# Shaping a minibinder against ComK

The starting design is a 94-residue minibinder that rests two of its helices against ComK, a competence transcription factor from Bacillota. All structures and outcomes here are computed, and none is measured in an experiment.

Target sequence: MVKEDERMYHACLSTHNYLNEMCLMNGFSLKGRQEAFIYQMKTKKFIPVVVNISKQEVYFPTKSKKAHDCIWINYANIQNVMYYHSYCRISFKDGTFLDCDHPKRIRNSMHLIFRFLNKNTPF

Starting binder: QAFFFNNLGAGRFFRGSPEEWQEVLQQAAIQVKLYLYEKEEEKEEKTEEEKEELKEMKKDLIEFLRKIKAYIKKNRNHKELLEKIDELIRMVEQ

The two are predicted to dock like this:
């Protein structure tokens, strides 16, 4: 059995390493990608991680990256978002879903990514 | 920025296939839903700052939709895609 503290620590490190490896496979470091996004979009919170612009593979966090229950969402995998009063349901293309209790944060992140992609596509 | 161009390989990252355009429009449709949801909330309670953010969302959406419409009309003639774009524009402008 993994202790709660160890599980939380592993989840955070695993996510960070996973995102960094994906960035490296695309020719960038995670740090470099985040610095570039901050430079372009002038944002300081909940910084998305751009992996592949042409595939719209941009990961964004549901909350602080230090939170044990932070989940990173791939923008490209979102099929639909349903908004309710105090939460939203994010449906993914594989038929799974995630309920988030910060609908405005999700809305802001998705709009930020949309603006980034619009700015950085050939059309 | 520099890495973006260097990772294009043969200089191609968007081929403009019907499947790729459907994906782009699906994401745009999600953004339209977000705008409409926020617009409805405005009727209840919003600060002047939030009202300005809503105006910028509308502007961004219309600019994007009109840009891809023009591109598709100029380089391709996809009737269904153009109709979907017009529908999304109507939803944002009403």
């Amino acid at each position: 059995m993994v202790k709660e503290d160890e599980r939380m620590y592993h989840a955070c490190l695993s996510t960070h390493n996973y995102l960094n490896e994906m960035c490296l496979m695309n020719g960038f470091s995670l740090k470099g990608r985040q610095e570039a996004f901050i430079y372009q979009m002038k944002t300081k919170k909940f910084i998305p991680v751009v992996v592949n612009i042409s595939k719209q593979e941009v990961y964004f966090p549901t909350k602080s990256k230090k939170a044990h229950d932070c989940i990173w969402i791939n923008y490209a995998n979102i099929q639909n978002v349903m908004y309710y009063h105090s939460y939203c349901r994010i449906s993914f293309k594989d038929g799974t879903f995630l309920d988030c209790d910060h609908p405005k944060r999700i809305r802001n992140s998705m709009h930020l990514i949309f603006r980034f992609l619009n700015k950085n596509t050939p059309f | 920025q520099a890495f973006f161009f260097n990772n294009l390989g043969a200089g191609r990252f968007f081929r403009g296939s019907p499947e790729e355009w459907q994906e782009v429009l699906q994401q745009a449709a999600i953004q339209v839903k977000l705008y409409l949801y926020e617009k409805e909330e405005e009727k209840e309670e919003k600060t002047e700052e939030e009202k300005e953010e809503l105006k910028e969302m509308k502007k961004d959406l219309i600019e994007f939709l009109r840009k891809i419409k023009a591109y598709i009309k100029k380089n391709r003639n996809h009737k269904e895609l153009l109709e979907k774009i017009d529908e999304l524009i109507r939803m944002v402008e009403q």

Binder helix 2 runs past the target's Y75, I78, Y83 and R107, and its Q31 hydrogen-bonds to target Y75 and the backbone of M110. Helix 3 lies along the target's H111, F114, R115 and N118. Several binder side chains gather around the target's last residue, F123. Each trial mutates the parent sequence, meaning the best design so far, and is compared with it.

## Trial 1

N7→Q/V24→N/E38→W/K67→V: keep or toss, going by predicted binding?

Toss; predicted binding worsens, and the variant cannot be placed reliably on the target. In the parent, N7 has no lasting contact and V24 only grazes target Q56. E38 forms a salt bridge with target R107, while K67 hydrogen-bonds to the backbone of target N118 and F123. Tryptophan and valine cannot reproduce that chemistry, a plausible cost, but no mutation can be singled out.

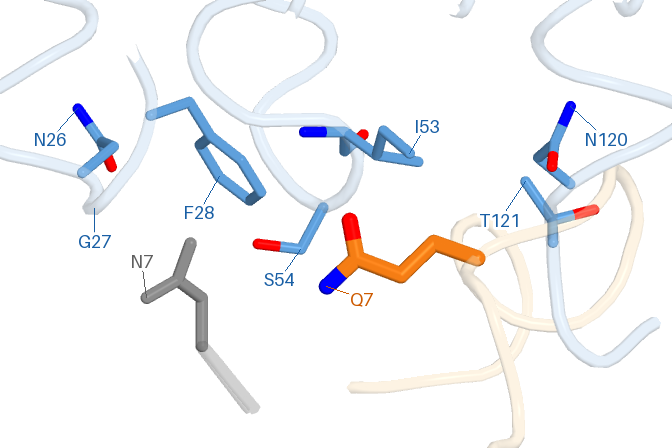
N7→Q, laid onto the parent's pose near target I53, S54, N120 and T121, with the old side chain gray, the new one orange and target residues blue. In every panel, a dashed line is a polar contact in that particular model; only those that persist from model to model count as bonds in the text.

## Trial 2

Is the D60→V/F64→Y variant predicted to hold the target more tightly?

Seemingly yes, by a wide margin. On helix 3, D60 has a hydrogen bond to target H111 and a salt bridge with R115. Valine trades these for nonpolar contact with target F114, R115 and N118. Y64 keeps the old ring's contacts with target F114, N118 and F123 and also reaches T121.

The binder shifts, bringing its Q27 against target Q56 and taking its K67 away from F123. Covering the greasy F114 may be worth more than an exposed salt bridge, though the two mutations share the credit. Both enter the parent sequence.

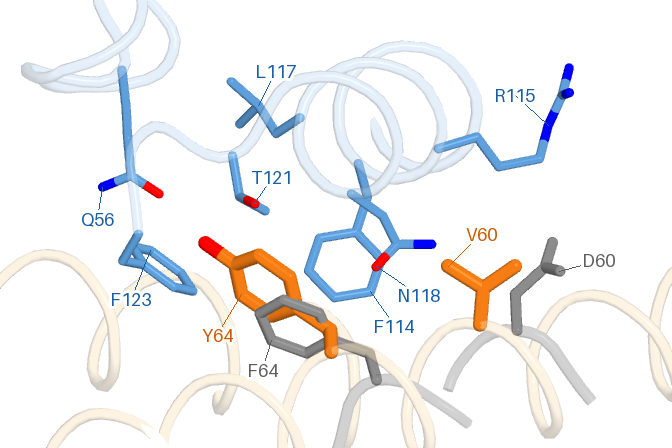
D60→V and F64→Y with target F114, R115, N118, T121 and F123.

## Trial 3

Does the F4→R/F5→L/I30→R/L34→E variant bind more tightly than the parent sequence in the prediction?

No; predicted binding is far weaker. Positions 4 and 5, in helix 1, make little contact before or after. On helix 2, I30 rests against target I78 and Q79; arginine leaves I78 and hydrogen-bonds to Y75. L34 nestles against target Y83 and M110, whereas glutamate only skims the area, and the binder moves. Putting charges on this largely nonpolar patch is a likely, though unisolated, cause.

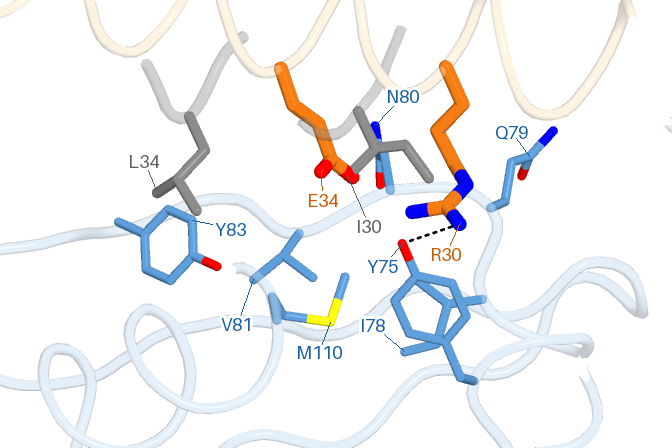
I30→R and L34→E with target Y75, I78, Q79, Y83 and M110.

## Trial 4

Is it correct to say that M57→L outperforms the parent sequence in predicted binding?

Incorrect; predicted performance is on par. Both hydrophobic side chains lean on target H111 from helix 3. As the binder shifts, its L34 gains H111 and its Y64 loses target T121. Leucine seems an adequate substitute in this setting, but the parent keeps M57.

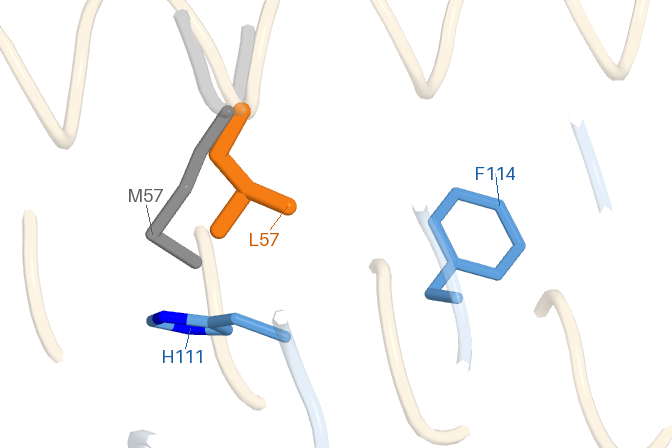
M57→L with target H111 and F114.

## Trial 5

If the binder carried E38→W, would its predicted binding get stronger?

No, it would be expected to weaken. In the current parent, E38 on helix 2 only brushes target R107. Tryptophan lies against that arginine, while binder Y64 loses target T121. More contact is evidently no guarantee of improvement. An acid may suit this positive neighborhood better than a bulky ring, but the contacts do not settle it.

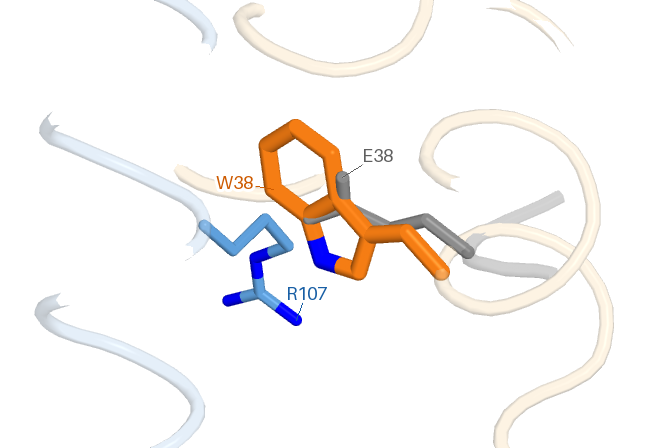
E38→W with target R107.

## Trial 6

F14→G: keep or toss, as far as modelled binding goes?

Toss; modelled binding worsens sharply. From a binder loop, F14 touches target S54, P122 and F123, and glycine holds none of them. Neighboring F13 takes up contact with target T121 and F123, but binder W21 loses F123 and Y64 loses T121. Removing the ring probably disrupts the aromatic cluster around the target's tail, and glycine may also loosen the loop.

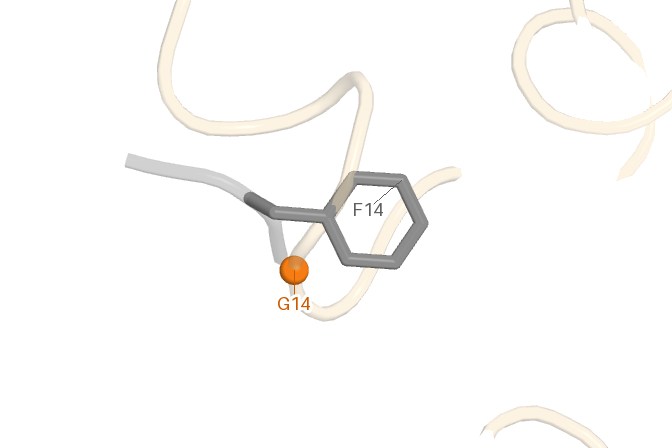
F14→G, with the old binder laid onto the new pose and no target residue close enough to draw.

## Trial 7

Is the F3→Q/L8→I/V24→Y/Y71→F variant expected to grip the target more tightly?

Seemingly yes. On helix 2, V24 hardly reaches target Q56. Tyrosine is long enough to lie against Q56 and F123 and hydrogen-bond to the backbone of target S54. Position 71 stays on target F123 without its hydroxyl, and positions 3 and 8 remain off the interface.

The gain comes even though binder R12 loses its bond to target S54, W21 loses F123 and Y64 loses T121. Y24 is the likeliest contributor, but it is not tested alone. All four mutations are carried forward.

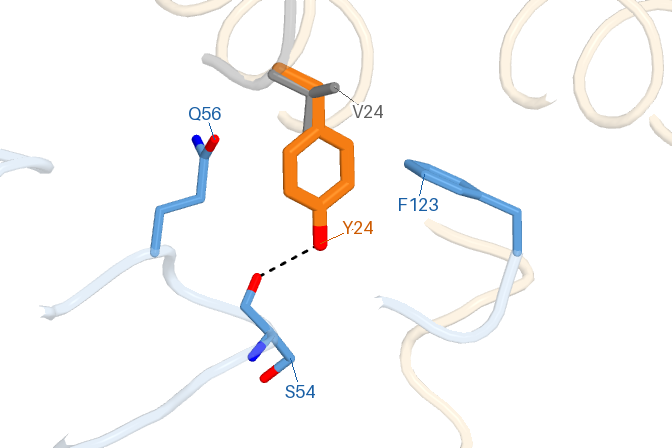
V24→Y with target S54, Q56 and F123.

## Trial 8

Compared with the parent sequence, is L34→F/V60→Y predicted to bind more tightly?

No; predicted binding is much weaker. F34 retains leucine's contacts with target V81, Y83 and M110 and adds R107. Y60 retains valine's contacts and adds a hydrogen bond to target N118. Yet the binder shifts, pulling its I30 off target I78 and Q79 and its Q27 off Q56. One or both rings may be too large, gaining locally while unseating helix 2.

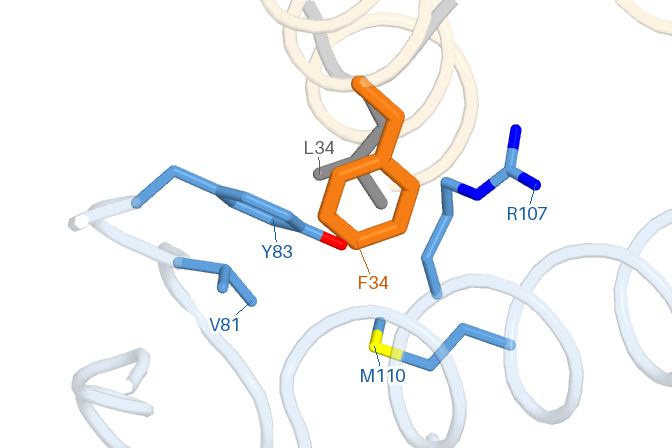
L34→F with target V81, Y83, R107 and M110.

## Trial 9

Is it fair to say that Q31→A beats the parent sequence in computed binding?

It is not; it underperforms heavily in the prediction. From the middle of helix 2, Q31 hydrogen-bonds to target Y75 and the M110 backbone while resting against M110 and F114. Alanine keeps only F114. The binder moves, its L34 slipping off target M110 and its Y37 off R107. This lone mutation suggests that glutamine's reach and amide group anchor the helix.

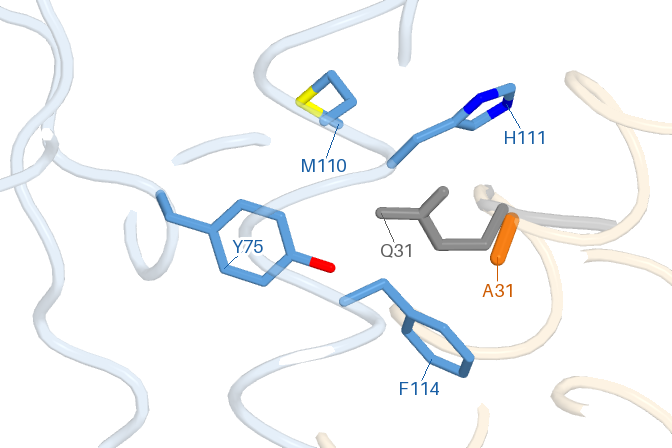
Q31→A with target Y75, M110, H111 and F114.

## Trial 10

With K33→Q/Y37→R/E38→K/E63→N, would the binder's predicted binding strengthen?

No, it would be expected to weaken greatly, and no dependable binding position emerges. In the parent, Y37 lies against target Y83 and R107, E38 hydrogen-bonds to target H111, E63 does so to target N118, and K33 just grazes target N80. New positive charges at 37 and 38 could repel R107, although the other mutations may contribute.

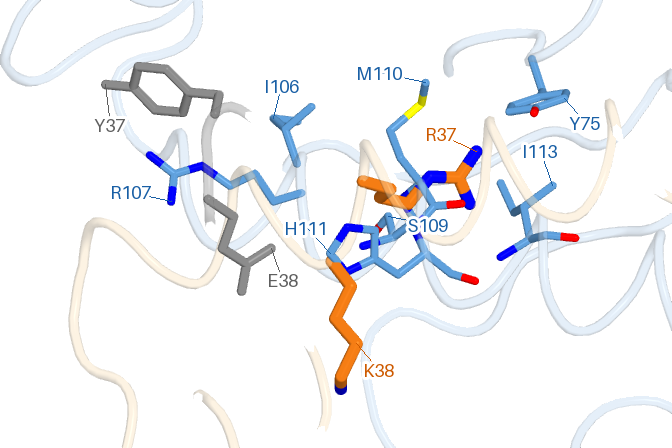
Y37→R and E38→K, laid onto the parent's pose near target R107, M110 and H111.

## Trial 11

I30→T/K33→L/E38→N/E41→R: keep or toss, judging by computed binding?

Toss; computed binding worsens greatly, leaving the variant's placement uncertain. The parent's E41, in the loop after helix 2, forms a salt bridge with target R107, and arginine reverses that charge. Threonine offers less nonpolar surface than I30 to target I78 and Q79, and asparagine replaces the acid that bonds to target H111. K33 has little contact to lose. The cost cannot be divided among these changes.

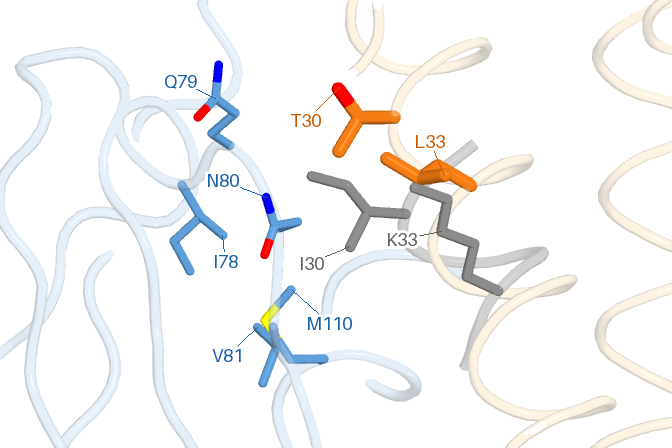
I30→T and K33→L with target I78, Q79, N80 and V81.

## Trial 12

Does A28→M/I30→S/Q31→L/M57→Y give a tighter modelled hold on the target?

Seemingly not; the modelled grip loosens drastically, with no trustworthy bound arrangement. Leucine cannot make the hydrogen bonds of Q31, which fits trial 9, and serine shrinks the side chain facing target I78. A28 is just within reach of target F114, and M57 touches H111 and F114, so larger residues there could crowd the interface. Any of these may be responsible.

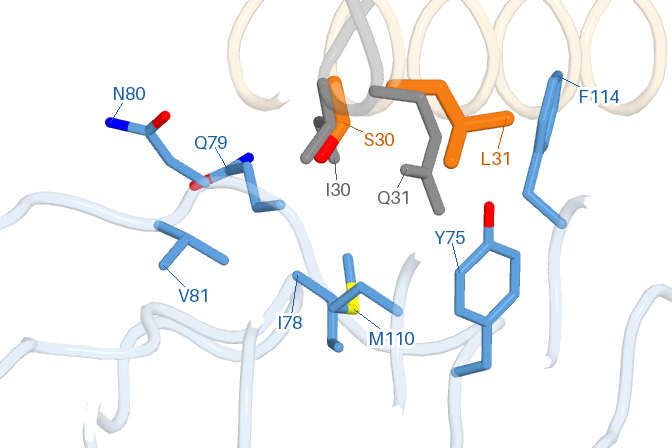
I30→S and Q31→L, laid onto the parent's pose near target Y75, I78, M110 and F114.

## Trial 13

Is the F13→N variant predicted to bind more tightly than the parent sequence?

Yes, it is predicted to bind more tightly. The loop residue F13 only skims target S54 and P122, and asparagine makes no lasting contact. Farther away, binder L34 trades target M110 for R107 and H111. These contacts do not clearly explain the gain; a polar residue may simply suit the loop better. N13 joins the parent sequence.

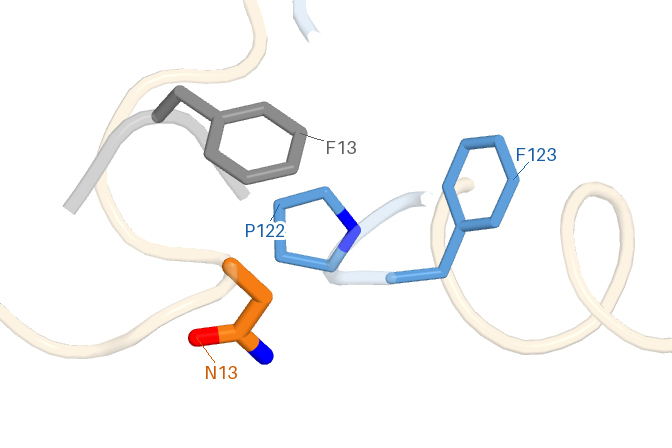
F13→N, with the old binder laid onto the new pose near target P122 and F123.

## Trial 14

Is it correct to say that A28→V/K67→R outdoes the parent sequence in predicted binding?

Incorrect; it is predicted to fall far short, and its position on the target is unresolved. K67, on helix 3, hydrogen-bonds to both the side chain and backbone of target N118. Arginine keeps the charge but changes the bonding geometry. Valine adds branched bulk beside target F114 and favors helices less than alanine does. Either change could be the problem.

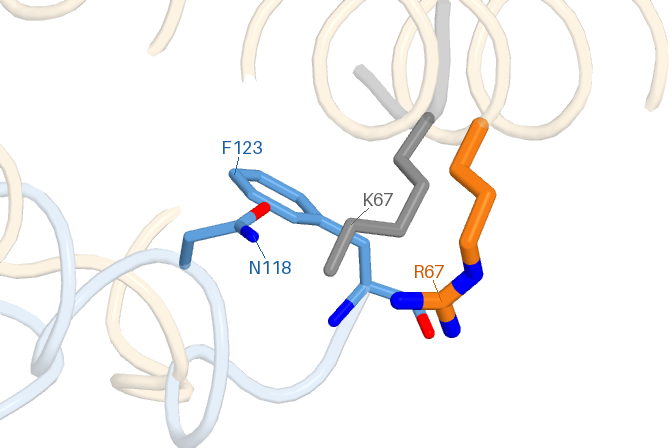
K67→R, laid onto the parent's pose near target N118 and F123.

## Trial 15

If the current parent carried M57→L, would its modelled binding get stronger?

No, it would be expected to weaken severely, with no reliable docking position. The same mutation is neutral in trial 4, but the parent has since changed, and M57 now touches target F114 as well as H111. Flexible methionine may fit this arrangement where branched leucine cannot, though the contacts hardly explain so large a drop. Tolerance in one background need not carry over to another.

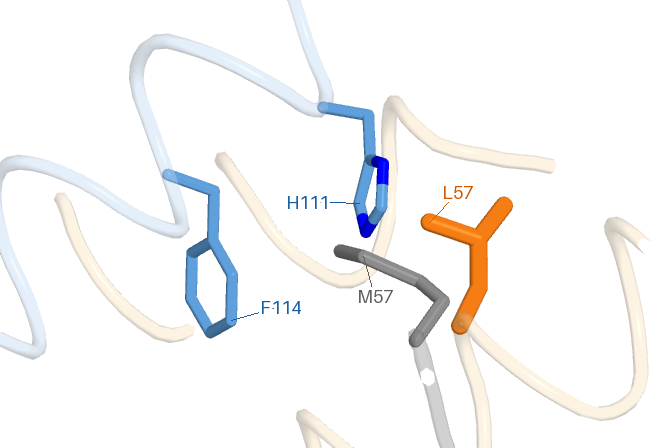
M57→L with target H111 and F114.

## Trial 16

Q27→E: keep or toss, on predicted binding?

Toss; predicted binding worsens sharply, and no convincing complex emerges. Q27, on helix 2, rests against target Q56 and Y75 and hydrogen-bonds to the Y75 backbone. Glutamate has nearly the same shape, but it is charged and cannot donate a hydrogen bond. Losing that donor, or partly burying a charge, probably accounts for the result.

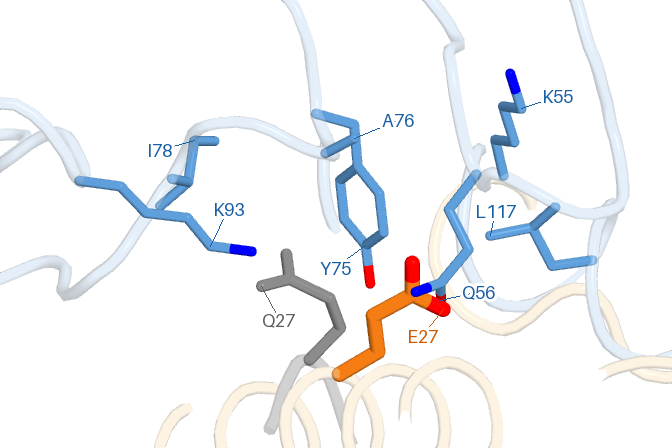
Q27→E, laid onto the parent's pose near target Q56, Y75, A76 and I78.

## What ComK wants from a binder

The best design comes from trial 13 and carries F3→Q/L8→I/F13→N/V24→Y/D60→V/F64→Y/Y71→F. Its predicted binding is far better than that of the start, and its interface is modelled with confidence.

Final binder: QAQFFNNIGAGRNFRGSPEEWQEYLQQAAIQVKLYLYEKEEEKEEKTEEEKEELKEMKKVLIEYLRKIKAFIKKNRNHKELLEKIDELIRMVEQ

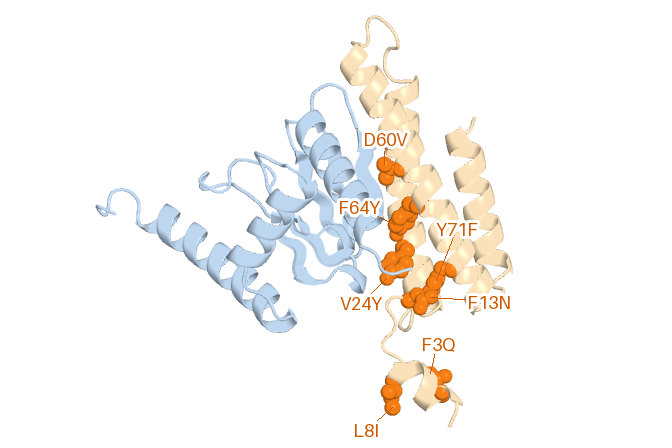
The whole final complex, with the target pale blue, the binder pale orange and side chains that differ from the start as orange spheres.

On binder helix 2, the predictions favor neutral amides at 27 and 31, hydrogen-bonding around target Y75 and M110. They also favor aliphatic residues at 30 and 34 against target I78 and Y83, and tyrosine at 24 reaching target S54, Q56 and F123. Acids at 38 and 41 complement target H111 and R107.

On helix 3, the favored pattern is hydrophobic cover for target F114 from M57, a compact V60, L61 and Y64. Binder I68 and F71 meet target F123, while E63 and K67 hydrogen-bond to target N118. In the loop, asparagine is preferred at 13, and F14 is worth retaining.

Single mutations argue against glycine at 14, glutamate at 27, alanine at 31, tryptophan at 38 and, in the final background, leucine at 57. Combined mutations warn less directly against charges at 30 and 34, positive residues facing target R107, and extra bulk at 28, 34 or 60.